Side-chain requirements for a nanobody against a 5-oxoprolinase subunit

A binder at this site had to cover aromatic rings and glycine-rich loops while also accommodating an arginine, whose charge is costly to shield from water. The target was a 5-oxoprolinase subunit B family protein from Actinomycetes, possibly a single domain of it. Every structure and binding outcome described here was a computational prediction rather than an experimental measurement.

Target sequence: PEATPDPVVLPVVFDGPDLAEVARLVGLAVPELVRALTAAELTVAFGGFAPGFGYLTGLLPELHVPRRATPRTRVPAGAVALAGEFAGVYPRASPGGWQLVGRTDAVLFDVQREPPALLRPGVPVRFREVS

Starting nanobody: QVQLQESGGGLVQPGGSLRLSCAASGFSISNKEMGWFRQAPGKEREFVAASSSFDGYTNYADSVKGRFTISTDNAKNTVYLQMNSLNSGDTAVYYCAATPFPIIGVFEAEEYAYWGQGTQVTVSS

The predicted pose of the binder on its target:
């Protein structure tokens, strides 16, 4: 049998503008929400939207939240976000309505890298809290 | 093969109502982002309504809010657009659209992977 590959570990500062609202929606204190997100064993289900974006699955059902009623006109690159069963990281600035819980400096897409995309279908992913 | 087939269009008097249907085959609507768009002659295709099975989100263009309702029937694998209080500005070809991924941006046509052939709605004067 093939060994399970090591996960891509994304370093995340959990200072997103929707972090407190997400915590309220799921009935957790913010530190409990951050612990739950970092404990999640995520997998890239599929790519799309933009180069480097991957739809991450594996969040416990109690962490599923709706997207914002009104999308932001600009979400910065690196924003770590939630909607429904999915988590994701915006690979570049764009409009968007997912709940923003944090940010990462990870380089999601780099044409000089082989393969260029960090998040590819089937890749296991974990968030790690950083300061 | 994924197919979306709209029906229910036609000629209607101002103030009238129509219900459009979009029958899907080749996938289940219960795990898709579904949407309705419309295109009047000489204009760009514009967003009308969206329904997300991923988080239950619905959204409407300002021009139809309060008059149009998107709904789904998972057992029939069909999406509906109930259109009330129709006026001449609603005359257009209406398109059903779908994508298997949660929309991360806004509800623009580029977000949708699959499209129906369209059904004509004409609001007579």
């Amino acid at each position: 049998p093939e060994a399970t590959p090591d996960p891509v570990v994304l370093p995340v500062v959990f200072d997103g503008p929707d972090l407190a609202e997400v915590a309220r929606l799921v009935g957790l204190a913010v530190p409990e929400l951050v612990r739950a997100l970092t404990a999640a064993e995520l997998t890239v289900a599929f790519g799309g939207f933009a180069p480097g974006f991957g739809y991450l699955t594996g969040l416990l059902p109690e962490l599923h939240v709706p997207r914002r009623a009104t999308p932001r006109t600009r979400v910065p690159a690196g924003a770590v976000a939630l909607a429904g069963e999915f988590a994701g990281v915006y690979p570049r600035a764009s409009p968007g309505g997912w709940q923003l819980v944090g940010r990462t400096d990870a380089v999601l897409f780099d044409v000089q890298r082989e393969p260029p995309a960090l998040l590819r279908p089937g890749v296991p992913v974990r968030f790690r809290e950083v300061s | 093969q994924v197919q979306l087939q709209e029906s229910g269009g036609g000629l209607v008097q101002p103030g009238g109502s129509l219900r459009l249907s979009c029958a899907a085959s080749g996938f289940s609507i219960s795990n898709k982002e579904m949407g309705w768009f419309r295109q009047a002659p000489g204009k760009e295709r514009e967003f009308v309504a969206a329904s997300s099975s991923f988080d239950g989100y619905t959204n409407y263009a300002d021009s139809v809010k309060g008059r149009f309702t998107i709904s789904t029937d998972n057992a029939k694998n069909t999406v509906y657009l109930q259109m009330n209080s129709l006026n001449s500005g609603d005359t257009a070809v209406y398109y059903c659209a779908a994508t298997p991924f949660p929309i991360i941006g806004v509800f623009e046509a580029e977000e949708y992977a699959y499209w129906g052939q369209g059904t004509q709605v004409t609001v007579s004067s």

Residues were numbered sequentially along each chain, without an antibody scheme. In the starting model, the nanobody's Glu33 (CDR1), Ser52 and Asp55 (CDR2) surrounded target Arg67, while CDR3 lay across the aromatic surface. Each step mutated the template, meaning the best nanobody so far, and was compared with it.

D55H+Y57W+P102R+I103V ranked lower, and the variant could not be placed reliably. In CDR2, Asp55 had formed a salt bridge with target Arg67, and Tyr57 had lain against Arg67 and Ala69. In CDR3, Pro102 had touched target Tyr55, Phe86 and Trp98, while Ile103 bonded through its backbone. Removing an acid and adding an arginine near Arg67 may have been costly, although no mutation was isolated.

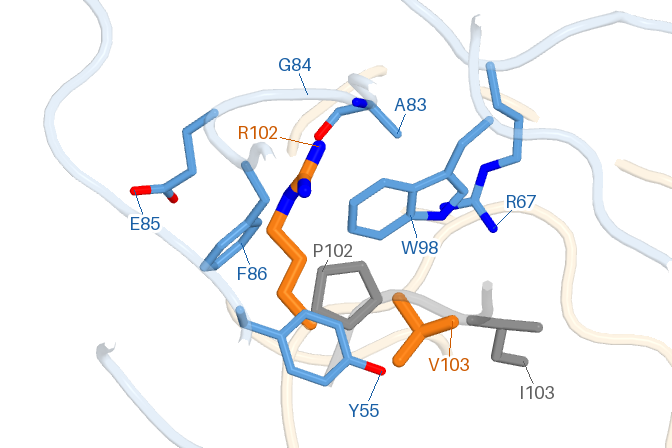
P102R and I103V overlaid on the template's pose near target Tyr55, Arg67, Phe86 and Trp98, with old side chains gray, new ones orange and target residues blue. These views use one predicted model apiece and draw its polar contacts as dashes; the text follows the consensus of the predictions, so the two can differ.

F101L+G105S, both in CDR3, was disfavored by the calculation and gave no dependable binding geometry. Phe101 had rested on target Phe46 and Tyr55, and Gly105 had grazed the target loop from Pro95 to Gly97. Leucine would offer less flat surface and serine would restrict the backbone, but the cause remained unresolved.

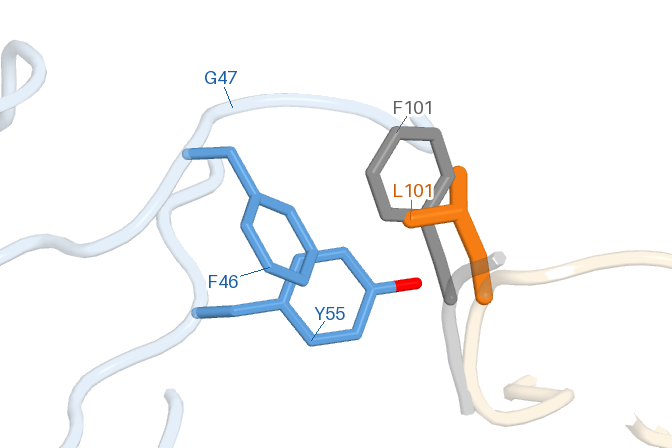
F101L beside target Phe46, Gly47 and Tyr55.

F54Y+D55E+Y57L+I103P was predicted to destabilize the complex, whose arrangement became uncertain. Phe54, which had touched target Phe86, gained a hydroxyl, the acid at 55 lengthened, and position 57 lost its ring. Proline also lacks the amide hydrogen, so it could have disrupted Ile103's backbone bonding to target Arg67 and Trp98.

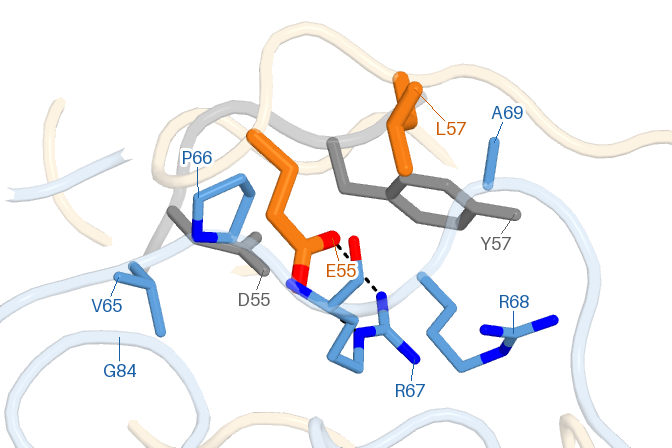
D55E and Y57L near target Pro66, Arg67 and Ala69.

Y57W+P102S+I104L+V106K also ranked lower, with no trustworthy pose. Ile104 had nestled among target Phe49, Phe53, Tyr90 and Trp98, and Val106 against target Pro95. Altered branching at 104, added polarity at 102 and 106, or the larger ring at 57 might each have spoiled the fit.

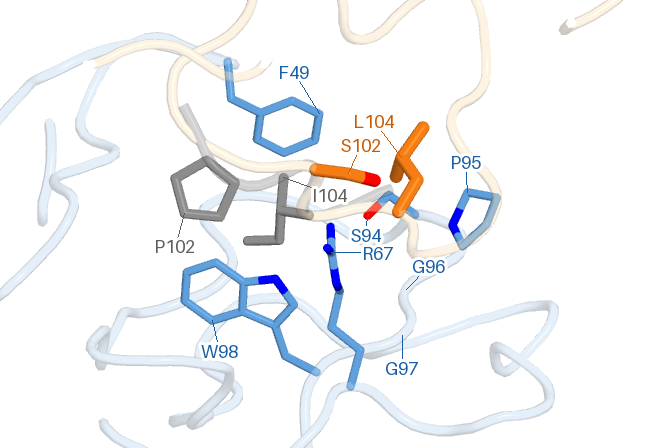
I104L and P102S near target Phe49, Pro95 and Trp98.

S52N alone was expected to reduce affinity, and its placement was unreliable. Ser52 had hydrogen-bonded to target Arg67. Asparagine can also accept such a bond, which suggested that its greater size was the difficulty.

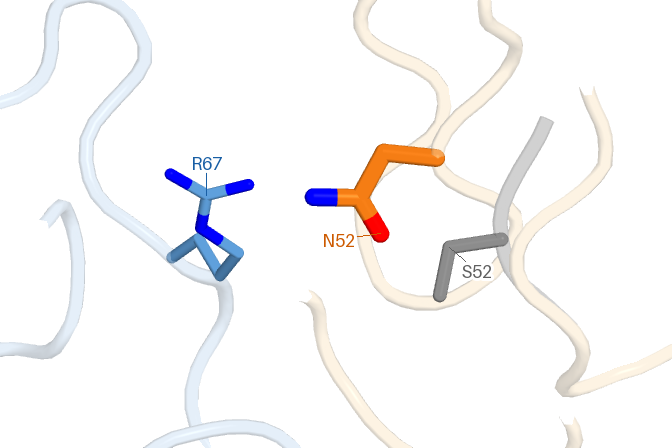
S52N beside target Arg67.

F107Y was favored by the calculation and became the template. This CDR3 phenylalanine had only brushed target Arg67, whereas tyrosine hydrogen-bonded to it, so the added hydroxyl plausibly explained the gain. The nanobody's Glu111 also came against target Phe49, while Ser52 lost its bond to Arg67.

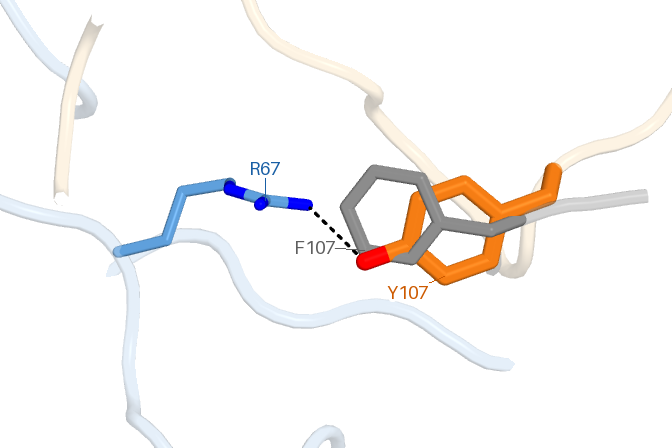
F107Y beside target Arg67.

S52N+D55N+P102L+G105R ranked far lower and left the binding mode undefined. It removed the charge that Asp55 had paired with target Arg67 and replaced Pro102, then against target Ala83, Phe86 and Trp98. It also enlarged residues 52 and 105, so several causes were possible.

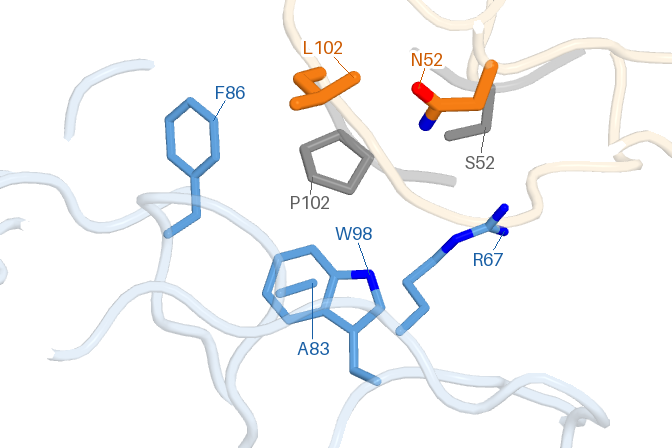
P102L and S52N overlaid on the template's pose near target Arg67, Ala83, Phe86 and Trp98.

F101K+I103T+G105N+E108D, all in CDR3, was predicted to stabilize the complex and was carried forward. Lys101 kept phenylalanine's contacts with target Phe46 and Tyr55, though not Phe86, and hydrogen-bonded to the target's Gly47 backbone; lysine suits such a spot because its long chain can lie on rings while its tip donates a bond. Thr103 kept the backbone bond to target Trp98 and engaged Arg67 through both backbone and side chain. Asn105 settled against target Pro95, while Asp108 made no lasting contact.

Elsewhere, Ser52 regained its bond to target Arg67, Tyr57 met that arginine again, and Asn59 bonded to the target's Ala69 backbone. Ile104 lost its backbone bond to target Tyr90, and Pro102 and Val106 lost some packing. The gain belonged to the set as a whole.

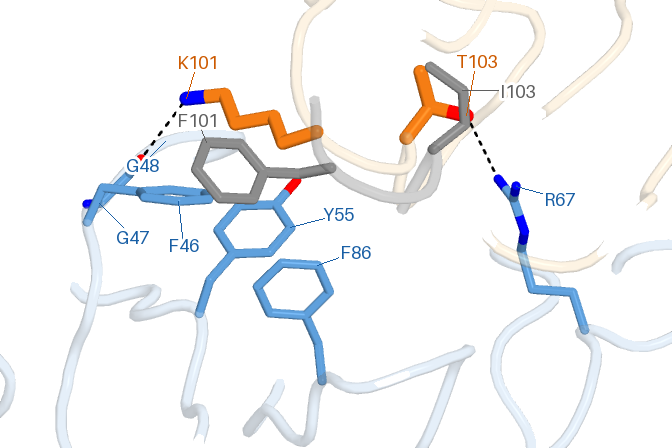
F101K and I103T near target Phe46, Gly47, Tyr55 and Arg67.

P102K was strongly disfavored, and no credible pose emerged. Pro102 had fitted against target Tyr55, Phe86 and Trp98, with a backbone hydrogen bond to that tyrosine. Lysine probably sacrificed both compact packing and loop rigidity, while bringing a positive charge into an aromatic recess.

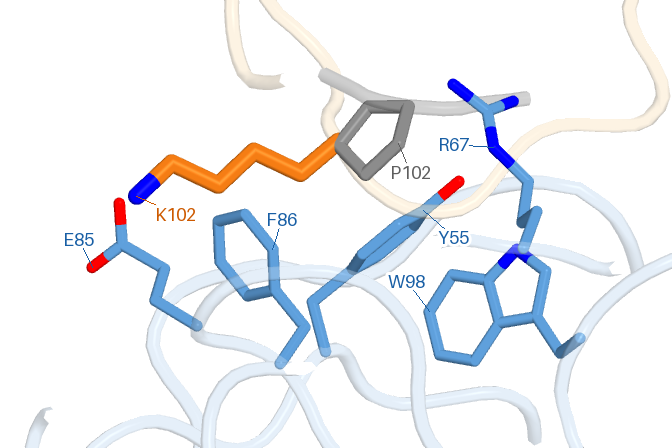
P102K overlaid on the template's pose near target Tyr55, Phe86 and Trp98.

D55S+Y107W was expected to reduce affinity greatly, and the complex could not be modelled with confidence. Serine could not reproduce Asp55's salt bridge to target Arg67, and tryptophan added bulk where Tyr107 now rested on target Pro71. Either could have been responsible.

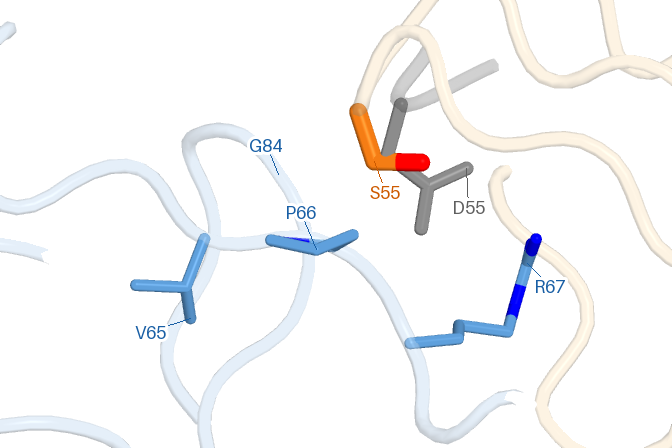
D55S near target Val65, Pro66, Arg67 and Gly84.

F54G+Y57F+V106A+Y107R ranked much lower. Gly54 gave up the contact with target Phe86, neither Ala106 nor Arg107 reached target Pro71 consistently, and Phe57 kept target Arg67 but lost Ala69. Ser52 and Asp55 also lost hydrogen bonds to Arg67, suggesting that reduced packing had loosened the polar contacts too.

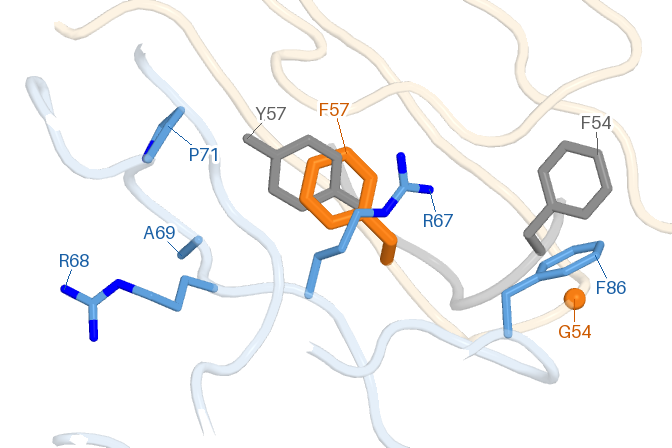
Y57F and F54G near target Arg67, Ala69 and Phe86.

K32A+E110K was expected to enhance affinity and became the template. Neither position 32 in CDR1 nor position 110 in CDR3 touched the target persistently, before or after. The contacts therefore did not explain the result, though an effect on loop shape or charge distribution was conceivable.

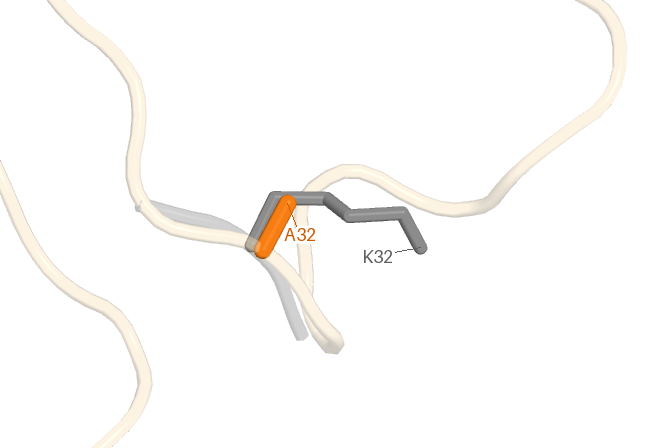
K32A, with no target residue close enough to be drawn.

D55V+N59S+K101W+T103W was predicted to destabilize the complex severely, leaving no convincing pose. Valine removed the acid facing target Arg67, and serine shortened the residue that had reached the target's Ala69 backbone. The tryptophans replaced side chains bonded to target Gly47 and Arg67, and may also have crowded CDR3.

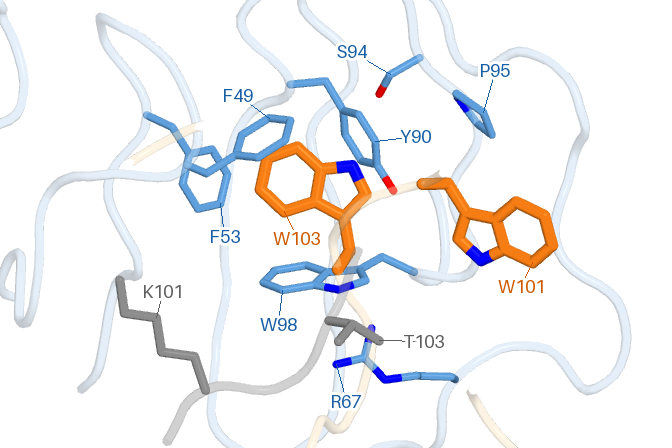
T103W and K101W near target Phe49, Arg67, Tyr90 and Trp98.

D55I by itself ranked far lower. Aspartate had touched target Pro66 and held Arg67 through a salt bridge and a bond to its backbone; isoleucine merely lay against target Arg67, Ala83 and Gly84. The nanobody shifted, Ser52 lost its bond to Arg67, and Tyr57 lost its hold on Arg67 and Ala69. Nonpolar contact apparently could not replace a short, well-placed acid.

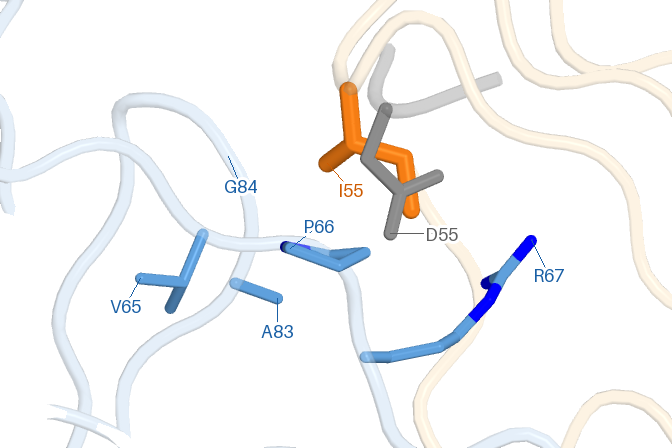
D55I near target Pro66, Arg67, Ala83 and Gly84.

The calculation strongly disfavored Y57Q+Y107V. Gln57 hydrogen-bonded to the target's Arg67 backbone but lacked tyrosine's packing against Arg67 and Ala69 and its bond to the Ala69 backbone. Val107 fell away from target Pro71. The two rings together seemed to matter more than the new bond.

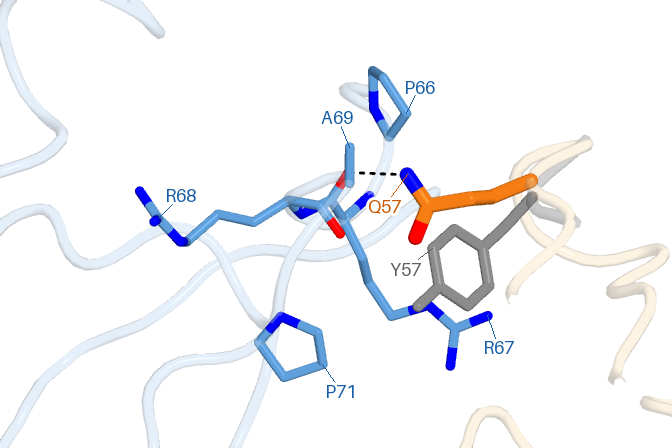
Y57Q near target Pro66, Arg67 and Ala69.

V106F was expected to lower affinity sharply. Phenylalanine pressed against target Pro71, which valine had only skimmed, and the nanobody's Asn105 gained bonds to the backbone of target Pro95 and Gly96. However, Tyr57 exchanged target Arg67 for Pro66, and both Tyr57 and Asn59 lost their bonds to target Ala69. Added bulk in CDR3 seemed to have displaced CDR2.

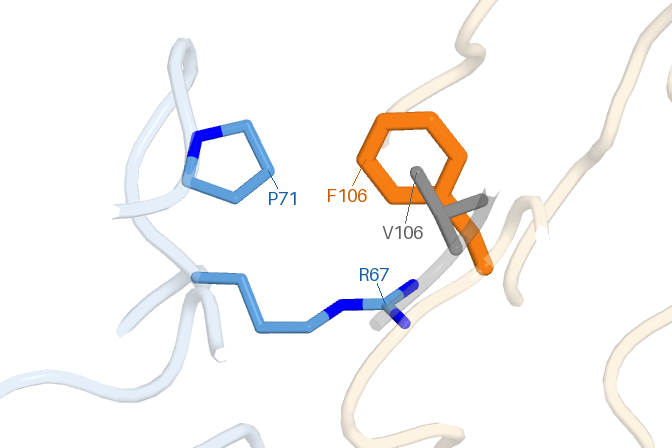
V106F beside target Arg67 and Pro71.

S52Y+P102I ranked much lower. Tyr52 scarcely met target Arg67, to which serine had bonded. Ile102 kept the backbone bond to target Tyr55 and the contact with Phe86, but leaned on Arg67 and Ala83 instead of Tyr55 and Trp98. The nanobody's Asp55 lost its contacts with target Pro66 and Arg67, including the salt bridge, consistent with crowding around the arginine.

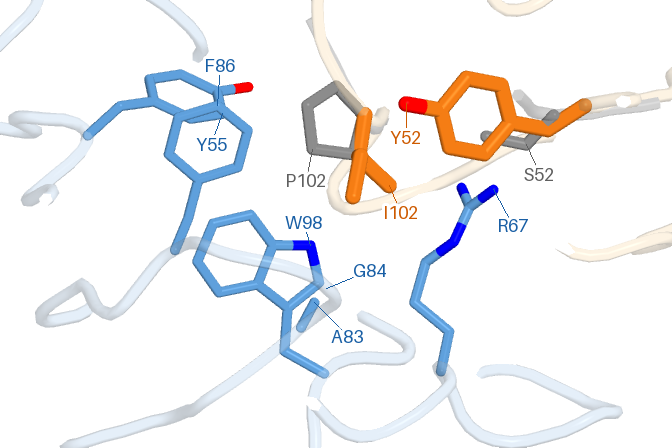
P102I and S52Y near target Tyr55, Arg67, Phe86 and Trp98.

The best design combined K32A+F101K+I103T+G105N+F107Y+E108D+E110K. It ranked far higher than the starting nanobody, and its predicted interface was moderately confident.

Final nanobody: QVQLQESGGGLVQPGGSLRLSCAASGFSISNAEMGWFRQAPGKEREFVAASSSFDGYTNYADSVKGRFTISTDNAKNTVYLQMNSLNSGDTAVYYCAATPKPTINVYDAKEYAYWGQGTQVTVSS

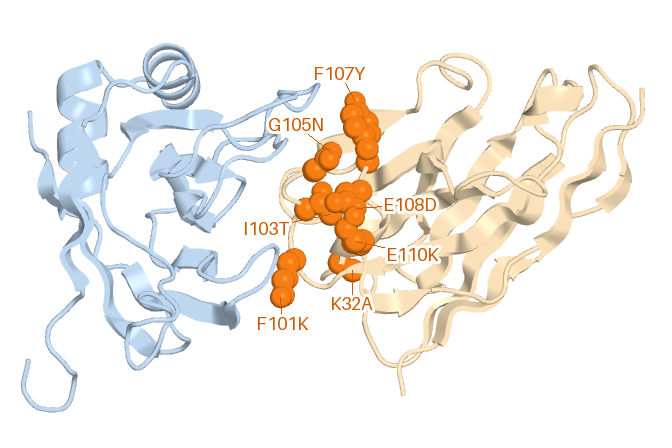
The final complex, with the target pale blue, the nanobody pale orange and side chains that differ from the start shown as orange spheres.

Overall, the predictions favored a binder that surrounded target Arg67 with acids and small hydroxyl groups: Glu33, Asp55, Ser52 and Thr103. On the aromatic surface, they favored compact Pro102 against target Tyr55, Phe86 and Trp98, and branched, nonpolar Ile104 among target Phe49, Phe53, Tyr90 and Trp98. At the margins, the favored design used Tyr57 and Asn59 at target Ala69, Tyr107 at Pro71, Asn105 at Pro95, and Lys101 across Phe46 and Tyr55, reaching Gly47. Single mutations supported the choices at binder positions 52, 55, 102, 106 and 107; the others rested on grouped mutations or modelled contacts. The calculations argued against replacing Asp55 or Pro102, enlarging Ser52 or Val106, and giving up the tyrosines at 57 and 107 together, even when the replacements made new contacts of their own.